Redesigning a nanobody against Immunity protein 8

The target is Immunity protein 8 from Bacteroidota, possibly a single domain of it.

Target sequence: MIPEIFKQDTNLDILVFGFDVNVNYVYNWPSKRIDEKEPTVVHLEFRSDSQIIPGTGYRSHFLFSAFLTRCGYGSIQELAVALGEHLAIENGYEPPQAEQQLSLF

Starting nanobody, numbered sequentially rather than by an antibody scheme: QVQLVESGGGLVQPGGSLRLSCAASGFTFSYFDMGWYRQAPGKQRELVARFFSNGRTYYADSVKGRFTISGDNAKNTVYLQMNSLKPEDTAVYYCNALGPNPDNPFGNLEYWGQGTQVTVSS

Structure prediction before any mutation:
Amino acid sequence: MIPEIFKQDTNLDILVFGFDVNVNYVYNWPSKRIDEKEPTVVHLEFRSDSQIIPGTGYRSHFLFSAFLTRCGYGSIQELAVALGEHLAIENGYEPPQAEQQLSLF
Amino acid sequence: QVQLVESGGGLVQPGGSLRLSCAASGFTFSYFDMGWYRQAPGKQRELVARFFSNGRTYYADSVKGRFTISGDNAKNTVYLQMNSLKPEDTAVYYCNALGPNPDNPFGNLEYWGQGTQVTVSS
């Protein structure tokens, strides 16, 4: 059900709206589950010195792994970029390109 | 019902020590990152330390070497040992829990305690 490409631990350097972001991805968090009935959780740690992650430059993100069965991403990198963009927008980042072109017309 | 209850704050002289506790209830503790934030009057709340469920830790540069975060999964409690306290550490300290949102994979559930005052005065 969950694609095998997501069933690994890895560290990535990605671009979120053009800013460098480091991501640590852990598939089965915590790795020592207490109860098999508990859902598997994915943990991502986003780190950047840029404005894309305001405050300390660090953001933790958790998701239940069941969502990976239908997420439509072909890689951990694609997933991480999508989550990073969502987090940036949620924290008030406004992507510049579309607004700038609209204002010229 | 989710609760985070901080304790252990108080008044201490510079160079002194305090140990903060945060007792958690109402969620699956093993799936959450725990942390301590602080807020001085007129300032934004800032991250002090995090305790990840795998036992890894993170510290802000301003507290490295002086503060230690630890957890006790059996008691659903996270601790912040604060040594070599400075007047600049004066703030309300908040416990924080961050974990998965069952309804939104792009969102997290985030919980905050009511805060405990730490005052470091000469």

The target's site spans strands, loops and helices, including a strand running from Arg59 to Phe64. All structures and binding effects here are computed and remain untested by experiment. Each design is compared with the reference, the best so far, which stays in place unless a new one is named.

Problem: Summarise the predicted binding consequence of S30H+S53G+N54D.

Solution: Greatly enhanced binding is predicted, making this the reference. In CDR1, His30 packs on target Pro30 and hydrogen-bonds to target Glu38, probably because it reaches farther than serine. In CDR2, Gly53 gives up a hydrogen bond to target Trp29, while Asp54 still rests against that ring. Binder Arg56 gains a salt bridge to target Glu45. No single replacement can be credited.

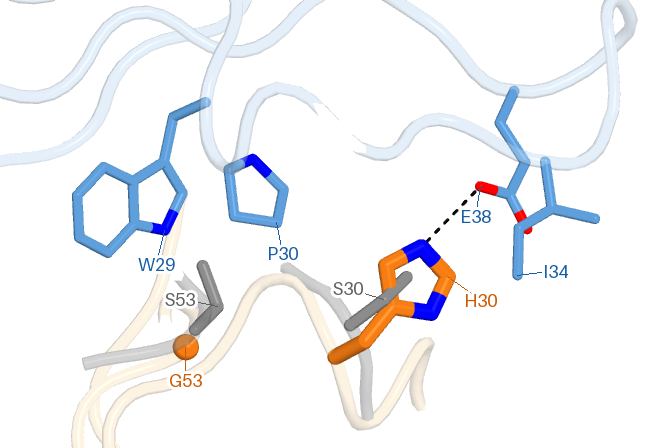
S30H and S53G near target Trp29, Pro30 and Glu38, with old side chains gray, new ones orange and target residues blue. In every panel, a dashed line is a polar contact in that particular model; only those that persist from model to model count as bonds in the text.

Problem: Classify the predicted effect of F52Y+P102F on affinity.

Solution: Strongly detrimental. In the reference, Phe52 in CDR2 packs on target Tyr58, and Pro102 in CDR3 on target Phe64. The enlarged side chains may not fit, but no reliable complex emerges to show this.

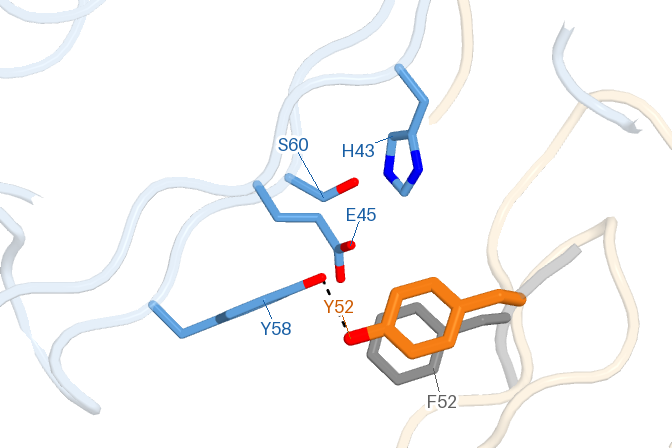
F52Y near target His43, Glu45, Tyr58 and Ser60.

Problem: Does D54P+P100A give better predicted affinity than the reference has?

Solution: No, poorer. Pro54 loses the contact with target Trp29. In CDR3, Ala100 keeps target Phe62, Leu63 and Phe64 but misses Val41, suggesting that proline fills this hydrophobic patch better. Binder Arg56 also loses its salt bridge.

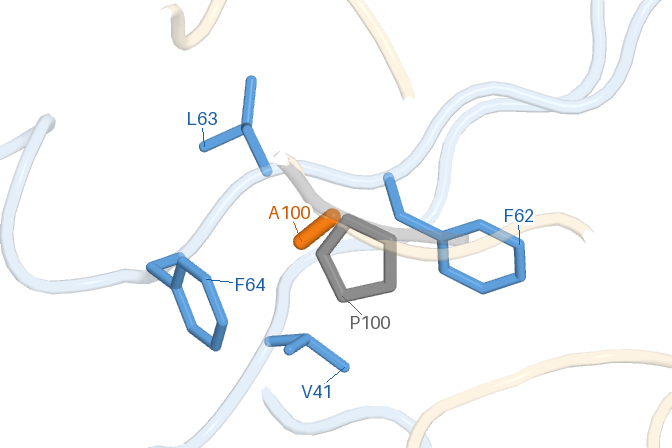
P100A near target Val41, Phe62, Leu63 and Phe64.

Problem: Is D33Q+G53E predicted to bind more tightly or more loosely?

Solution: Much more loosely. Asp33 in CDR1 hydrogen-bonds to target Ser60 and packs on Phe62, while Gly53 grazes target Trp29 and Pro30. Longer side chains may crowd these spots, though the design's placement is too uncertain to tell.

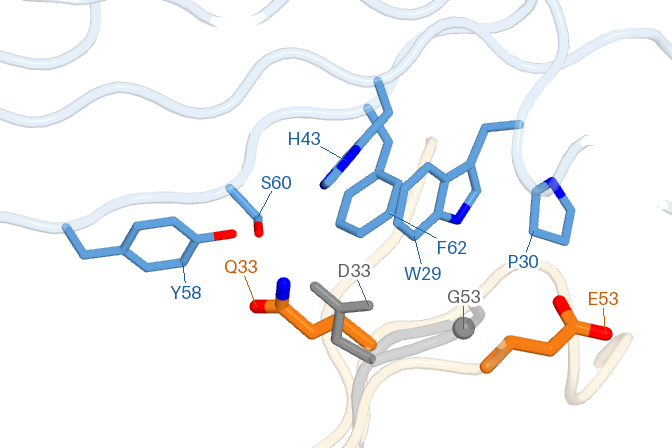
D33Q and G53E overlaid on the earlier pose, near target Trp29, Pro30, Ser60 and Phe62.

Problem: Is predicted binding preserved, improved or reduced following Y31H+G107R+L109A?

Solution: Reduced. The nanobody docks differently, and His31 retains none of tyrosine's contacts with target Pro30, Glu38, Pro39 and Val41. In CDR3, Arg107 forms a salt bridge with target Glu90, while position 109 has no lasting contact before or after. The changed docking obscures which replacement matters.

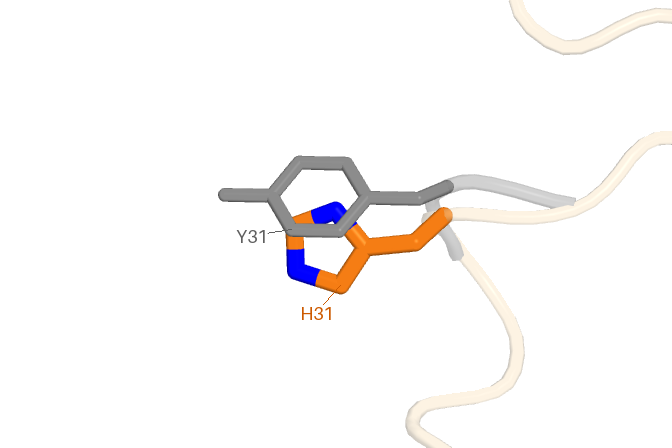
Y31H, with the old binder overlaid on the new pose and no target residue near enough to draw.

Problem: Could you tell me whether Y31L+F106M is expected to improve or spoil binding?

Solution: It is expected to spoil it badly. The binding orientation changes, and Leu31 loses tyrosine's contacts. In CDR3, Met106 keeps target Phe67, Ala82, Leu83 and His86 but loses Tyr73. A flexible chain may fill this largely hydrophobic surface less well than a ring.

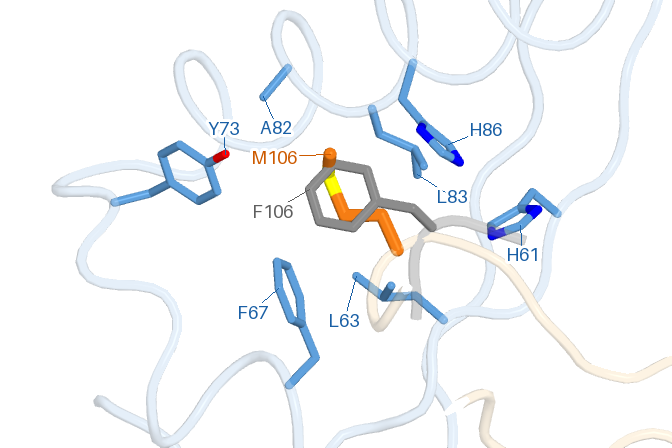
F106M near target Phe67, Tyr73, Ala82, Leu83 and His86.

Problem: Summarise the modelled binding consequence of T28K+P105L.

Solution: Sharply reduced binding in the model. Lys28 in CDR1 loses only a faint contact with target Glu38. Leu105 in CDR3 keeps proline's backbone hydrogen bond to target His61 and its packing on Phe67. However, binder Asp33 releases target Ser60, and binder Phe106 leaves target Phe67. Proline's rigidity may help organise the interface.

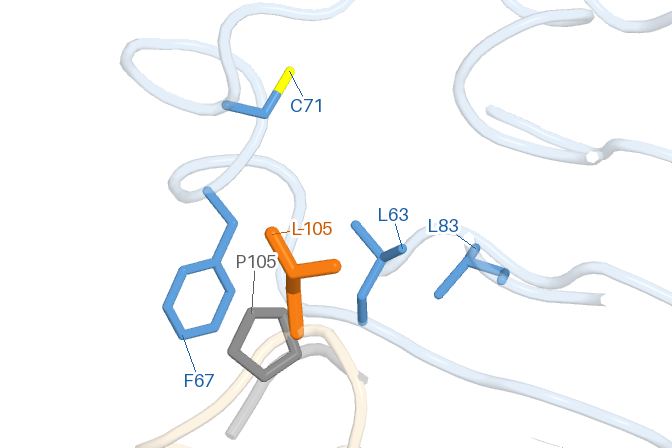
P105L near target Leu63, Phe67, Cys71 and Leu83.

Problem: Is the predicted effect of Y31H+F52L on affinity enhancing, neutral or detrimental?

Solution: Enhancing, and both replacements enter the reference. His31 keeps only the packing on target Val41, and Leu52 merely brushes target Trp29, Glu45 and Tyr58. These sparser contacts do not explain the gain. Y31H also appears in an earlier, poorer design, so its companions seem to matter.

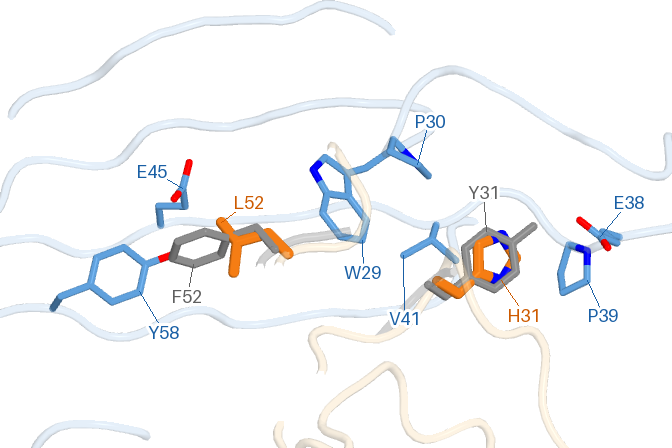
Y31H and F52L near target Trp29, Glu38, Val41 and Tyr58.

Problem: Does H30N+R56S give better computed affinity than the reference has?

Solution: No, far poorer. Asn30 loses histidine's packing on target Pro30 and Ile34 and its hydrogen bond to Glu38. Ser56 in CDR2 cannot replace arginine's salt bridge to target Glu45. The nanobody shifts, plausibly because both anchors disappear together.

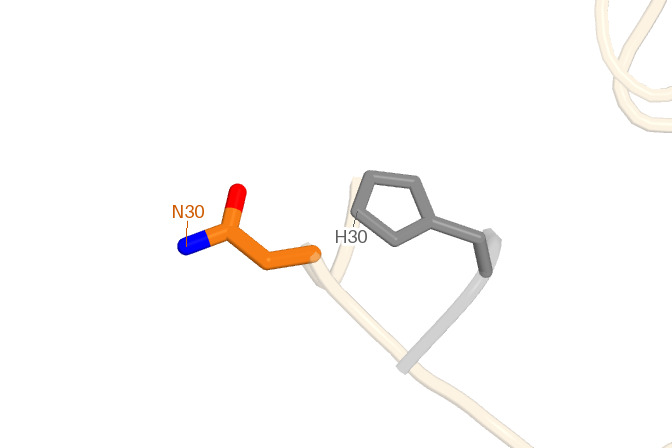
H30N, with the old binder overlaid on the new pose and no target residue near enough to draw.

Problem: Would you expect L98G+P100T+N108P to bind more tightly or more loosely?

Solution: The prediction is far more loosely, with no dependable docking. In the reference, Leu98 and Pro100 in CDR3 pack on target Phe62, and Asn108 hydrogen-bonds to the target backbone at Ser60 and Phe62. Proline cannot donate hydrogen bonds, and the other replacements probably remove hydrophobic packing.

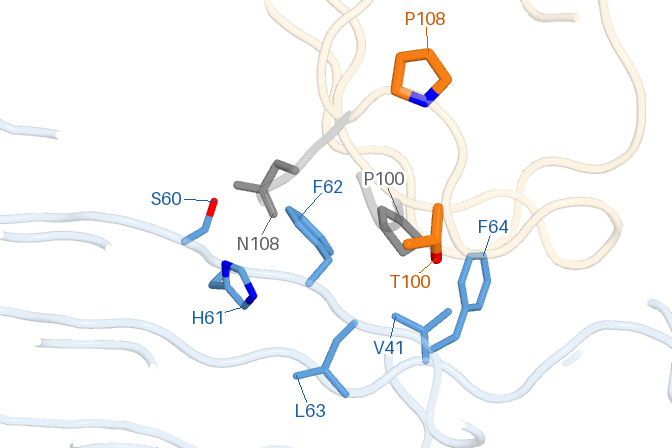
P100T and N108P overlaid on the earlier pose, near target Val41 and Ser60 through Phe64.

Problem: Is modelled binding preserved, improved or reduced following P105A+F106I?

Solution: Greatly reduced. Ala105 still touches target Phe67, but the backbone hydrogen bond to target His61 passes to Ile106. Isoleucine keeps target His86 yet leaves Tyr73, Ala82 and Leu83 for other neighbours, suggesting that its branched shape fits differently. Binder His30 also loses its bond to target Glu38.

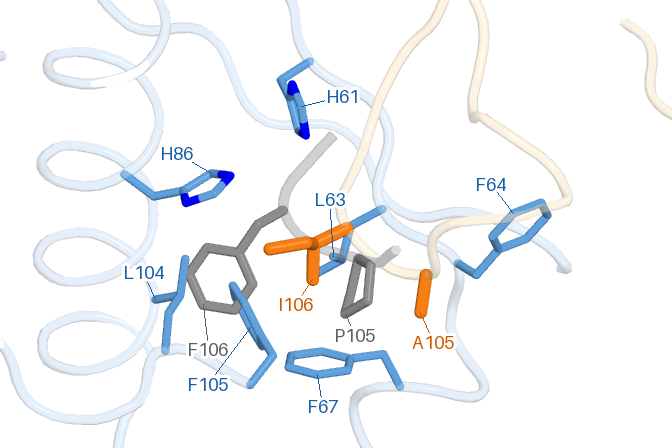
P105A and F106I near target His61, Leu63, Phe67 and His86.

Problem: Please say whether L98N+G107R is predicted to improve or spoil binding.

Solution: It is predicted to improve it, and this design becomes the reference. Asn98 only grazes target Phe62, where leucine packs. Arg107, replacing a glycine with little contact, lies against target Glu90 and forms a salt bridge. That charge pairing plausibly helps, although it also occurs in an earlier, poorer design.

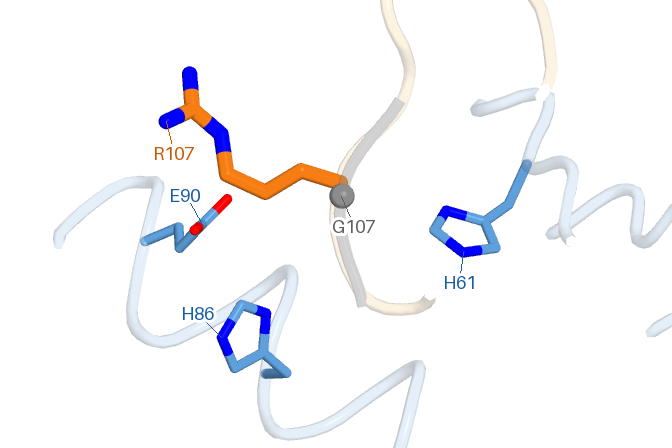
G107R near target His61, His86 and Glu90.

Problem: Summarise the expected binding consequence of P102V+N108Y.

Solution: Much weaker binding is expected, and no credible complex forms. Valine replaces the proline resting on target Phe64. Bulky tyrosine probably cannot reproduce Asn108's hydrogen bonds to the target backbone at Ser60 and Phe62.

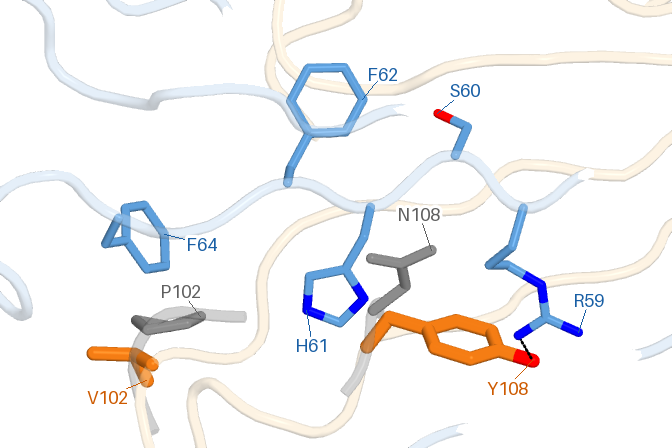
P102V and N108Y near target Ser60, His61, Phe62 and Phe64.

Problem: Classify the computed effect of G99L+R107F on affinity.

Solution: Severely detrimental. Phe107 packs on target His86 and Glu90 but has no charge for the salt bridge. Leu99 in CDR3 loses glycine's light touch on target Phe62, and binder His30 loses target Pro30 and Glu38, suggesting a wider disturbance.

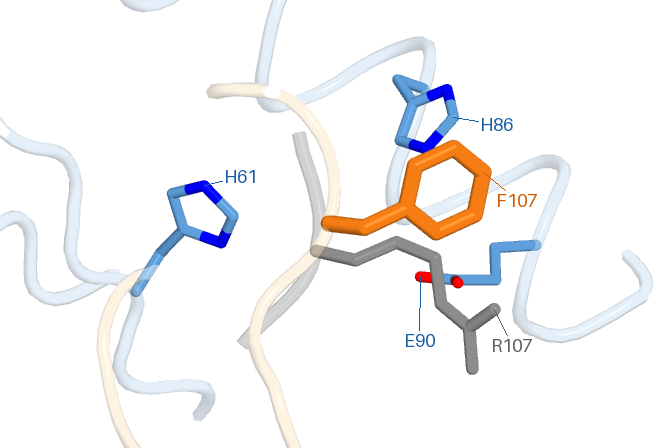
R107F near target His61, His86 and Glu90.

Problem: Does N98R+G99D give better predicted affinity than the reference has?

Solution: No, much poorer. Both original residues sit lightly against target Phe62. Charges may be unwelcome beside that ring, but without a trustworthy pose this remains conjecture.

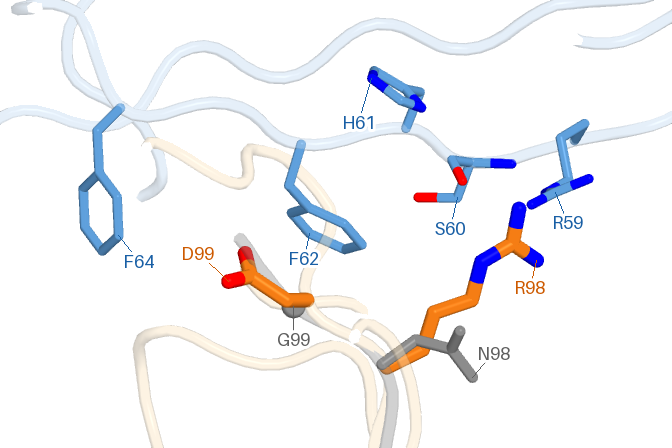
N98R and G99D overlaid on the earlier pose, near target Arg59, Ser60 and Phe62.

Problem: Is R56K+G99T predicted to bind more tightly or more loosely?

Solution: Far more loosely. Lys56 preserves the salt bridge to target Glu45 and avoids arginine's closeness to the like-charged target Arg47. Thr99 makes no lasting contact, and binder Asn108 stops packing on target Phe62. Every design replacing Gly99 fares badly, so the loop may need its flexibility, though that change is never tested alone.

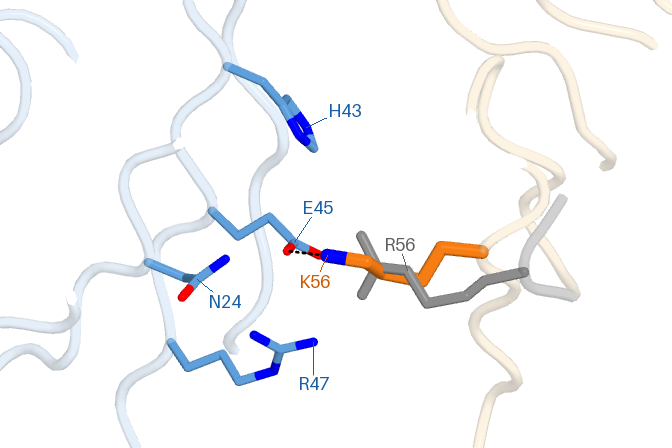
R56K near target His43, Glu45 and Arg47.

The best design overall carries S30H+Y31H+F52L+S53G+N54D+L98N+G107R. It has a confidently modelled interface and is predicted to bind far better than the starting nanobody.

Final sequence: QVQLVESGGGLVQPGGSLRLSCAASGFTFHHFDMGWYRQAPGKQRELVARFLGDGRTYYADSVKGRFTISGDNAKNTVYLQMNSLKPEDTAVYYCNANGPNPDNPFRNLEYWGQGTQVTVSS

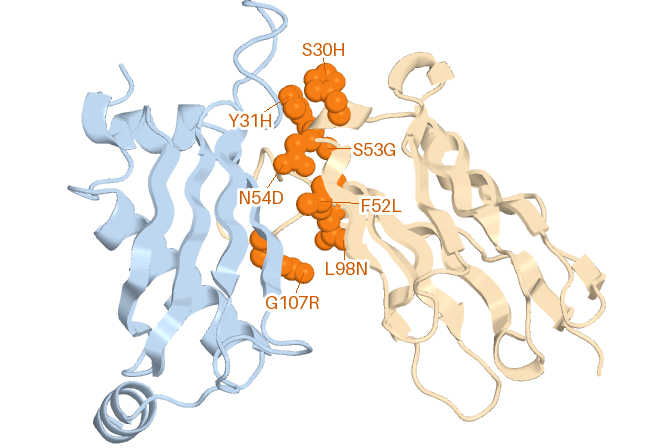
The final complex, with the target pale blue, the binder pale orange and side chains that differ from the start as orange spheres.

The predictions favor a hydrophobic CDR3 core: Pro100 on target Val41 and Phe62 through Phe64, Pro102 on target Phe64, Pro105 on target Phe67, and aromatic Phe106 on target Ala82, Leu83 and His86. Around it they favor short hydrogen-bonding side chains, with Asp33 at target Ser60, Asp54 at target Trp29 and Asn108 along the target's strand backbone. Binder His30 and His31 supply rings for target Pro30 and Val41, with His30 also bonding to target Glu38. Positive charges at binder positions 56 and 107 suit target Glu45 and Glu90.

The predictions discourage replacing the CDR3 prolines, Phe106 or Asn108, enlarging Gly99, and lengthening the side chains at binder positions 33 and 53. Because every design combines replacements, each preference remains an inference.